# Mutating a minibinder against ribosomal protein L13

A phenylalanine on one helix of archaeal 50S ribosomal protein L13 offered a greasy ring for a binder to lean on. The starting design, a three-helix minibinder of 64 residues, gathered hydrophobic side chains around it.

Target: MIVIDGKDLIVGRVATFAAKKALLGETIRIVNCEQMLVTGSKPFLTKESHRRRVQGTWSKGPFYFRMPDKYVRRIIRGMLPHKTSRGAQAYSRILCYVGLPDEFKNEKHITIESAHVRKVPNLKYMKVSELCKLMGAKV

Starting binder: SEDEKDNIFYANLFLQFYYMLKDDGFEEPAEEAFKVYEEIIENGEKMDKDTFEKLIKALFSKVG

Backbone model:
């Protein structure tokens, strides 16, 4: 099990790491995900995503844009072949948390140096908590 | 310039939002959001922080 402290880490870079480790069978837990940063980079796009003709409306979602833990986890899903059995199993190994749950307080927390915001001093960025507040979180 | 960086940043955030909606099968919300985005561009408006916030708040007001 790998516990990542998300504070000041770039979401997209952490997501790449988490996806790779989860595909190898690792259990991933990301804490303080509300303190992670988005940089406005183009997302990784797999292909057309609308094979189903199910019409989602605003009233039935998407609620995950308002929840920092679900938002970050959804970004990670975009890095996985989640429609395959292998990708779905990898995705099930990844959970994200707002703050630091008691169950991980005594666990060793790692950081990802290449994902730290100091590695990108000239890029525009926003905290995940701020972005989710715009979408109606905690208002 | 800072204005250009802001426009690129907020435009990319909006496009990420749009593609995630389409990827998850929220076709009606995605098309609604894109129409408002196109209107902003056609009017010559900048996708700055205030414009992005207004767009997102208007769209998410429908969820409650």
């Amino acid at each position: 099990m790998i516990v990542i402290d998300g504070k000041d880490l770039i979401v997209g870079r952490v997501a790449t790491f988490a996806a790779k480790k989860a595909l190898l069978g690792e259990t991933i837990r990301i804490v303080n995900c509300e303190q992670m940063l988005v940089t406005g980079s183009k997302p990784f796009l797999t292909k057309e995503s609308h094979r189903r003709r199910v019409q989602g409306t605003w009233s039935k979602g998407p609620f995950y844009f308002r929840m920092p833990d679900k938002y970050v986890r959804r970004i990670i899903r975009g890095m996985l072949p989640h429609k395959t059995s292998r990708g779905a199993q990898a995705y099930s190994r990844i959970l994200c948390y707002v703050g630091l749950p008691d169950e991980f307080k005594n666990e060793k927390h790692i950081t990802i140096e290449s994902a730290h915001v100091r590695k990108v001093p000239n890029l525009k960025y926003m905290k995940v908590s701020e972005l989710c507040k715009l979408m109606g979180a905690k208002v | 310039s800072e204005d250009e960086k802001d426009n690129i940043f907020y435009a990319n955030l909006f496009l990420q939002f749009y593609y995630m909606l389409k990827d998850d099968g929220f076709e009606e919300p995605a098309e609604e959001a894109f129409k408002v985005y196109e209107e902003i561009i056609e009017n010559g408006e900048k996708m700055d922080k205030d414009t992005f916030e207004k767009l997102i708040k208007a769209l998410f007001s429908k969820v409650g």

All structures and binding outcomes here were computed, not measured. Each mutant was made from, and compared with, the best design so far, called the incumbent. Mutated residues belong to the binder, and the partners they touch belong to the target.

## L21K and I56K

Leu21 in helix 1 rested on Pro62 and Phe65, and Ile56 in helix 3 on Leu134 and Met135. The double mutant's predicted affinity decreased sharply, and it could not be placed reliably on the target. Burying charge in either hydrophobic patch was probably costly.

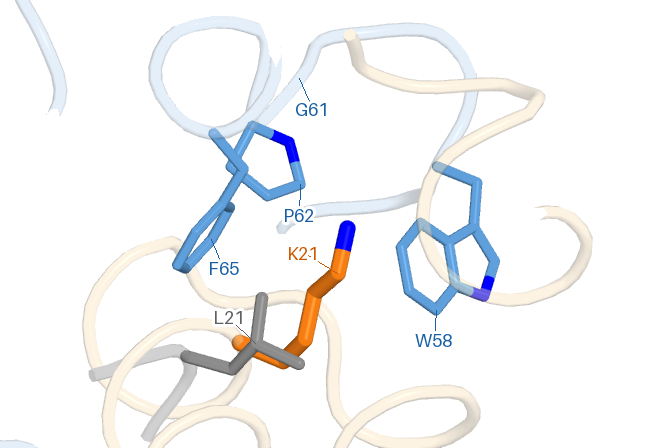
L21K laid onto the earlier pose near target Pro62 and Phe65, with the old side chain gray, the new one orange and target residues blue. Dashes in these pictures mark polar contacts in a single prediction; the description keeps to bonds found in a majority of the models.

## E27D

Glu27 in helix 2 only grazed Gly56. After E27D, the binder was predicted to bind about as before, and the incumbent stayed. The shorter acid brushed Arg53 and Gly56, apparently too lightly to matter.

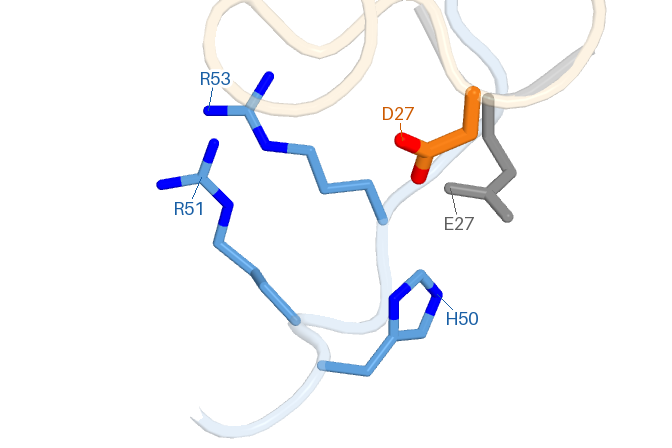
E27D near target His50, Arg51 and Arg53.

## F17L and E53D

Phe17 in helix 1 lay against Trp58 and Phe65, and Glu53 in helix 3 against Leu134. With both mutations, the modelled association improved, and this mutant became the incumbent. Leu17 met Phe65 and Met135, perhaps fitting better than a rigid ring. Asp53 kept Leu134 but sat near the like charge of Glu130. This mutant alone could not apportion the credit.

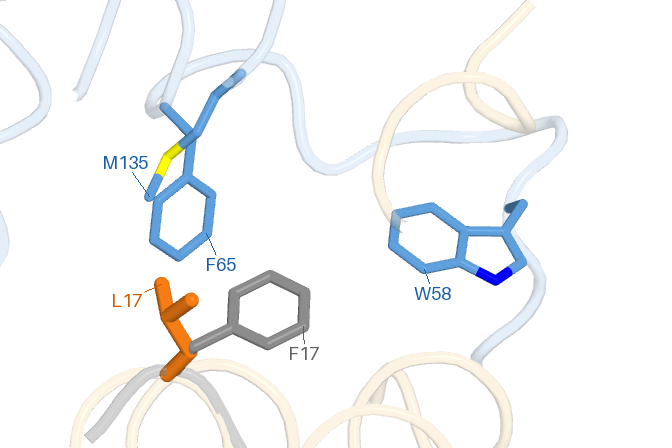
F17L with target Trp58, Phe65 and Met135.

## K5A and F60M

Lys5 in helix 1 barely reached Lys124, while Phe60 in helix 3 nestled against Trp58, Phe65 and Met135. The predicted interaction suffered badly. Ala5 still grazed Lys124, and Met60 lost Trp58, though its backbone hydrogen-bonded to Arg66. Binder Gln16 also lost a hydrogen bond to the backbone of target Ser41. Either mutation might have been responsible.

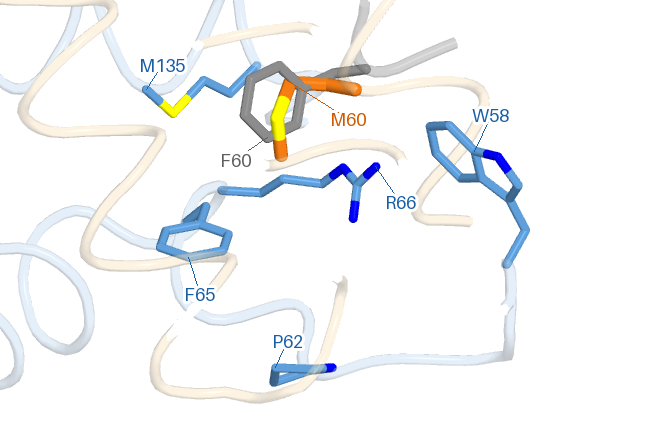
F60M with target Trp58, Phe65, Arg66 and Met135.

## F60M

Here only Phe60 changed, the ring touching Trp58, Phe65 and Met135. Predicted binding was compromised, though less severely. Met60 again missed Trp58, so in this setting the ring probably filled the space better. The comparison suggested that K5A had added a cost, which its contacts did not explain.

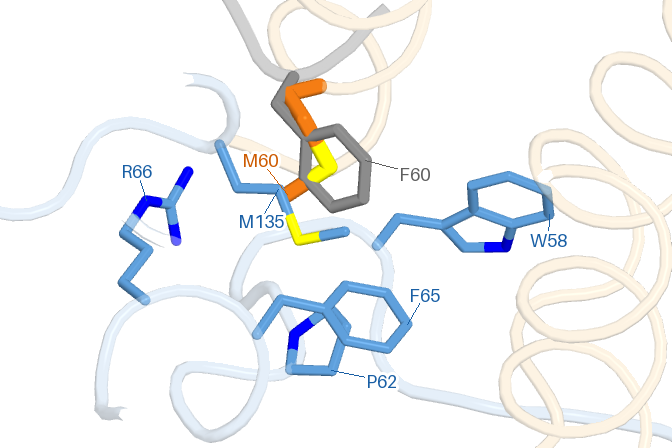
F60M alone, among target Trp58, Phe65 and Met135.

## D50E and F60M

Asp50 in helix 3 had no lasting partner, and was mutated along with the same Phe60. The binder was predicted to bind less readily. Glu50 found no partner either, and Met60 again lacked Trp58, so F60M probably accounted for the decline.

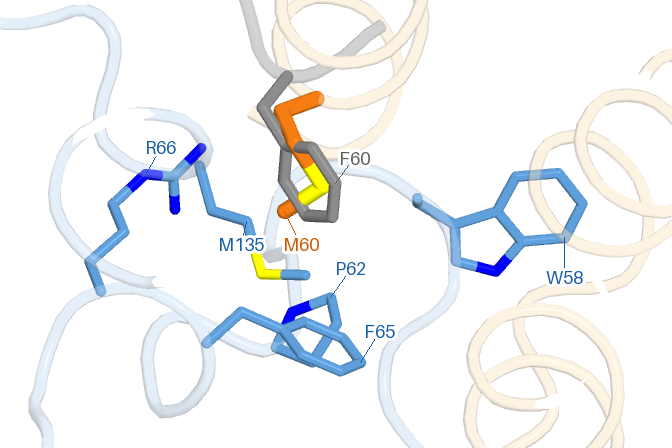
F60M, made with D50E, near target Trp58, Phe65 and Arg66.

## L17F

Leu17, which touched Phe65 and Met135, reverted to phenylalanine. Computed affinity decreased greatly. The ring met Phe65, Tyr71 and Leu131, while binder Leu13 lost target Val38 and Gly40, as though the extra bulk had displaced helix 1. This pointed to leucine as the source of the earlier gain.

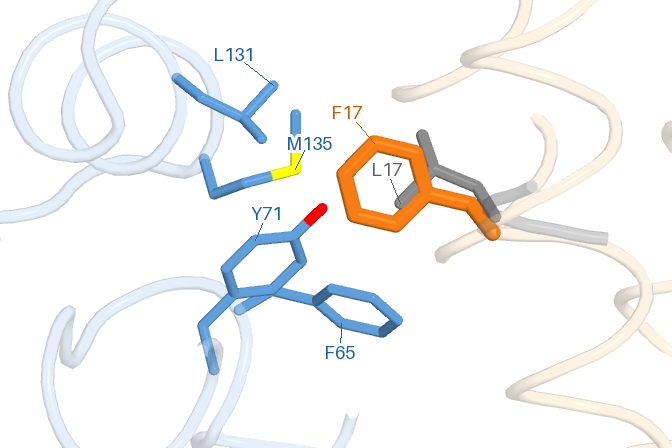
L17F among target Phe65, Tyr71, Leu131 and Met135.

## F9G and K22W

In helix 1, Phe9 sat between Thr39 and Gly40 on one loop and Lys124, Tyr125 and Met126 on another, while Lys22 had no steady partner. After both mutations, the binder was expected to bind far more loosely, and no dependable pose emerged. Glycine removed the ring and tends to weaken helices, making F9G the likelier culprit, although it was not tested alone.

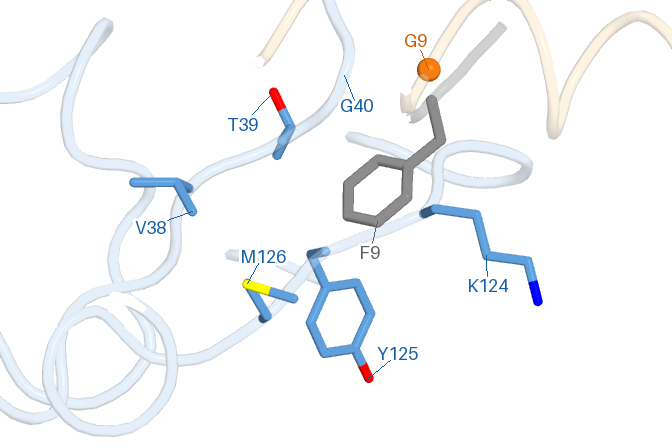
F9G near target Thr39, Gly40, Lys124, Tyr125 and Met126.

## D23L and F26G

Asp23 in helix 1 formed salt bridges with Arg74 and Arg77, and Phe26 in the following loop lay on Gly61 and Pro62. The modelled association deteriorated. Leu23 merely skimmed Glu48, Val54 and Arg74, and Gly26 held nothing steadily. Lost charge pairing, lost packing or both could explain it.

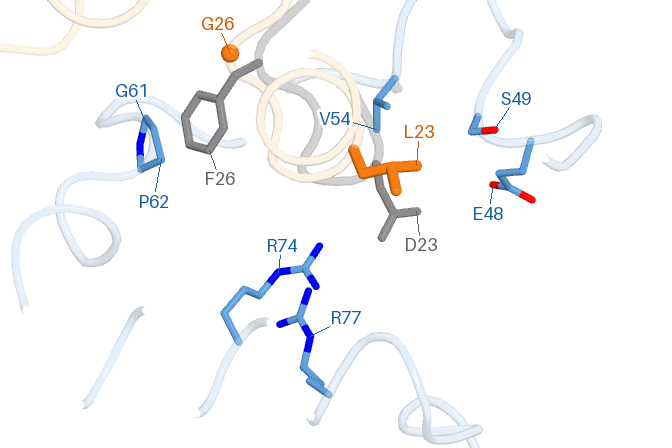
D23L and F26G with target Gly61, Pro62, Arg74 and Arg77.

## F9Y and Y10R

Phe9 bridged its two target loops, and neighbouring Tyr10 just reached Met126. The predicted interaction suffered. Tyr9 kept most of the packing and hydrogen-bonded to the backbone of Tyr125 and Met126, while Arg10 found no partner. The new bonds may not have repaid the cost of taking a hydroxyl out of water, or arginine may have been unwelcome near Lys124.

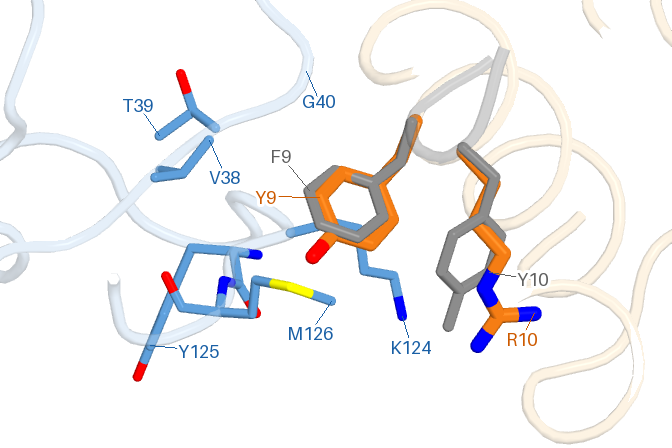
F9Y and Y10R near target Gly40, Lys124, Tyr125 and Met126.

## D24L and F60W

Asp24 in helix 1 hydrogen-bonded to Tyr64 and paired with Arg74 and Arg77, while Phe60 touched Trp58, Phe65 and Met135. Predicted binding was severely compromised, leaving no trustworthy pose. Leucine could not replace those polar bonds, and tryptophan may have been too large, but the effects were not separated.

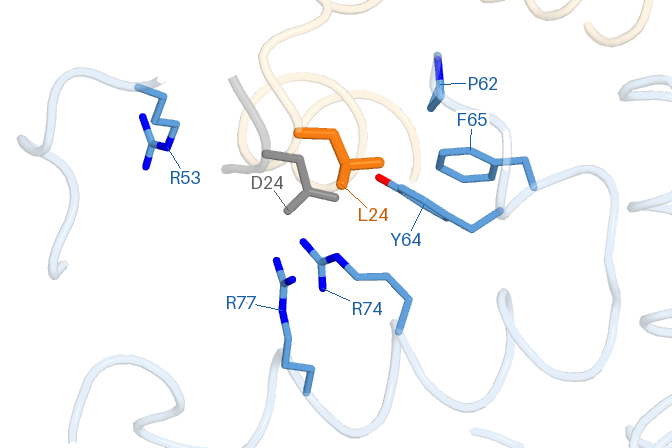
D24L laid onto the earlier pose beside target Tyr64, Arg74 and Arg77.

## L13T

Leu13 in helix 1 rested on Val38 and Gly40. The mutant was predicted to bind much as before, and was not kept. Thr13 only brushed Leu131, but binder Phe9 picked up target Val38, perhaps compensating.

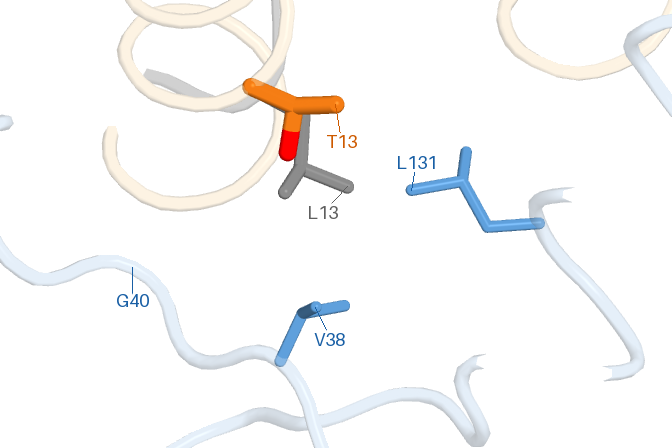
L13T with target Val38, Gly40 and Leu131.

## Y10W and D53W

Tyr10 grazed Met126, and Asp53 touched Leu134 close to Glu130. Predicted affinity fell steeply. Trp10 reached Met126 and Leu134, and Trp53 also lay on Leu134, but binder Leu13 lost target Val38 and Gly40. Two large rings may have crowded the interface, outweighing any relief of charge repulsion.

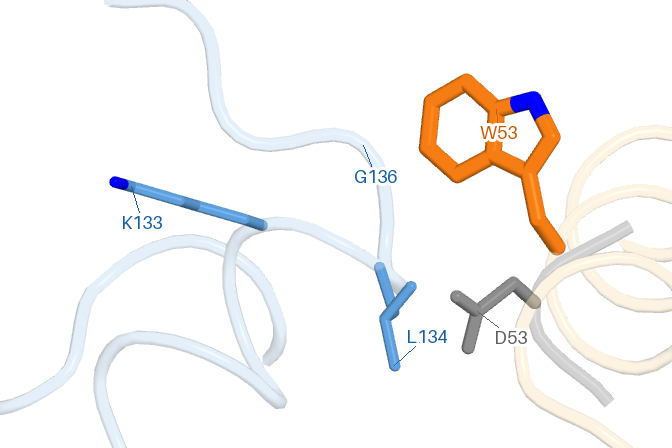
D53W beside target Lys133, Leu134 and Gly136.

## I56V and F60M

Ile56 lay on Leu134 and Met135, one helical turn from Phe60 and its partners Trp58, Phe65 and Met135. After both mutations, the binder was predicted to bind more tightly, and this mutant became the incumbent. The pose shifted. Val56 kept its partners, Met60 met Phe63 and Met135, and binder Met20, Leu21 and Phe26 also closed around target Phe63. Since F60M alone had hurt, trimming position 56 may have allowed this repacking, though I56V was never tried alone.

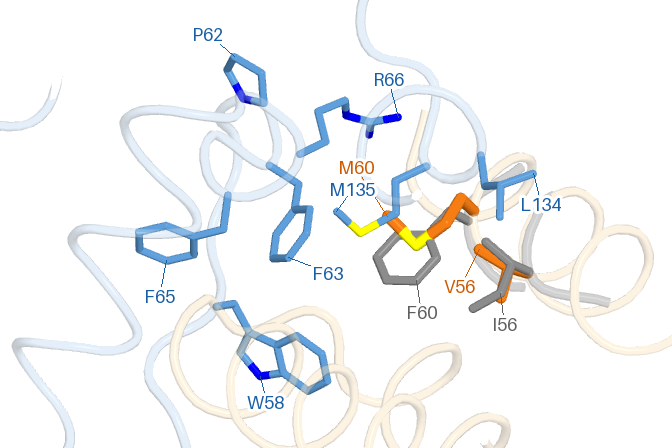
I56V and F60M with target Phe63, Leu134 and Met135.

## L15Y and D23Y

Leu15 in helix 1 touched Lys42 and Pro43, and Asp23 still paired with Arg74 and Arg77. The modelled association deteriorated markedly. Tyr15 added Leu45, while Tyr23 lay against both arginines and hydrogen-bonded to Arg77. A neutral ring was probably a poor substitute for the salt bridges, though L15Y may have contributed.

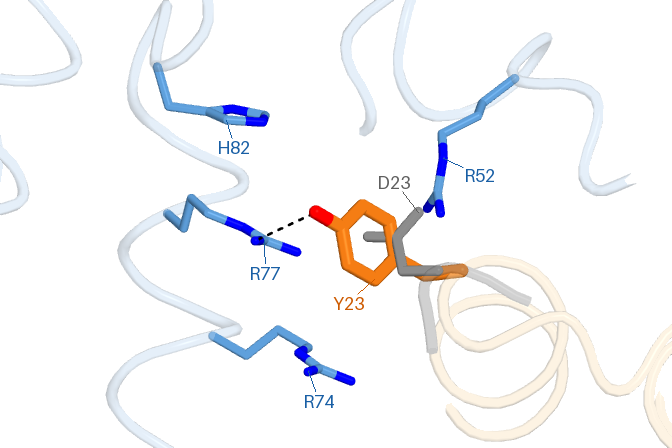
D23Y against target Arg74 and Arg77.

## L15K and E31V

Leu15 rested on Lys42 and Pro43, while Glu31 in helix 2 had no regular partner. The computed interaction suffered. Lys15 kept only Pro43, possibly repelled by Lys42. Val31 made no steady contact, but could have weakened its own helix.

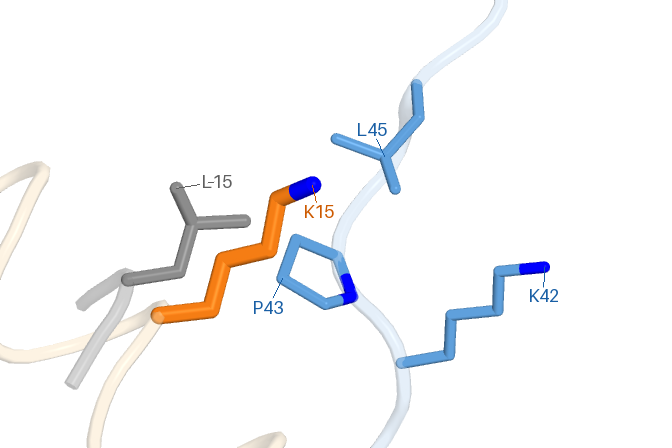
L15K near target Lys42, Pro43 and Leu45.

## G25Q

Gly25, in the loop after helix 1, skimmed Thr57, Trp58 and Ser59. Predicted binding was compromised. Gln25 reached Arg53, but the pose moved, and binder Met20 and Leu21 lost target Phe63. The turn may have needed glycine's small size or backbone freedom.

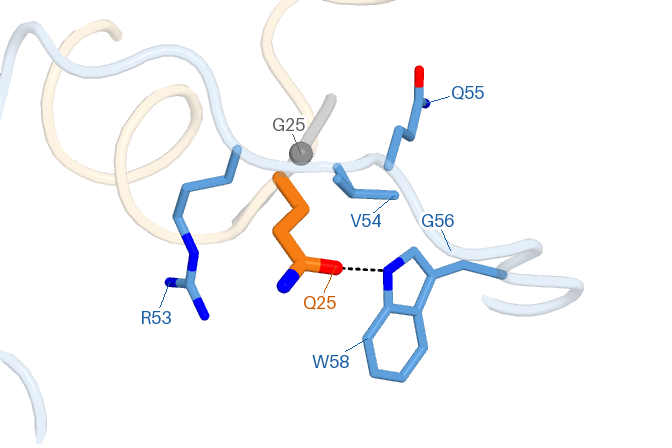
G25Q near target Arg53, Val54 and Trp58, with the old binder laid onto the new pose.

## G64Q

Gly64, the binder's last residue, barely met Arg66. The mutant was predicted to bind more readily and became the incumbent. Gln64 only brushed Pro62, Phe63 and Arg66, but binder Val63 gained a backbone hydrogen bond to target Arg66. A less flexible tail may have favored that bond.

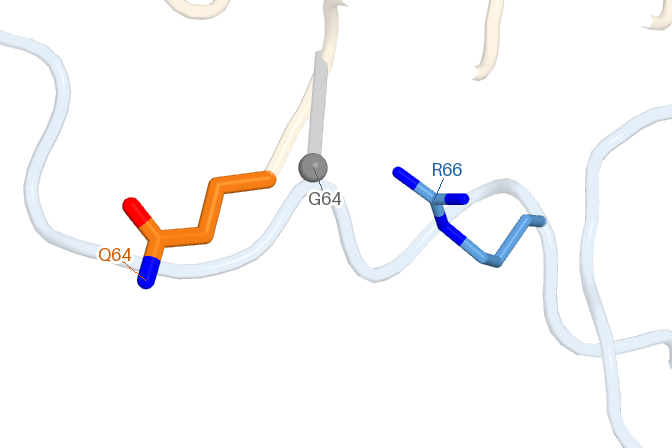
G64Q beside target Arg66.

## The resulting design

The best design carried F17L, E53D, I56V, F60M and G64Q. Its interface was modelled with confidence, and its predicted binding was far better than the starting design's.

Final binder: SEDEKDNIFYANLFLQLYYMLKDDGFEEPAEEAFKVYEEIIENGEKMDKDTFDKLVKALMSKVQ

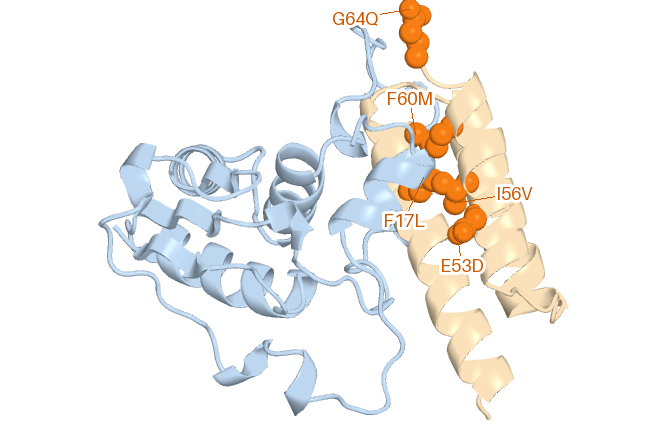
The final complex, with the target pale blue, the binder pale orange and side chains that differ from the start as orange spheres.

## What this target wants

The predictions favored a closely fitted hydrophobic centre. Binder Leu17, Met20, Leu21, Phe26 and Met60 surrounded target Phe63, with Met20 also reaching Phe65, while binder Phe52 and Val56 covered the helix bearing target Leu134. Position 17 preferred leucine to phenylalanine, and methionine at 60 was favored only alongside valine at 56.

Around that centre, the preferred designs kept phenylalanine at binder position 9, between the loops bearing target Gly40 and Met126, and leucine at 15, beside target Pro43. They also kept an acid at 23, facing target Arg74 and Arg77, along with glycine at 25, and gained from glutamine at 64. Positions 13 and 27 tolerated the substitutions tried.

The predictions argued against lysine in the hydrophobic patches, added tryptophans, and loss of Phe9 or the acids at 23 and 24. Those warnings came from paired mutations, so the blame for any one residue remained an inference.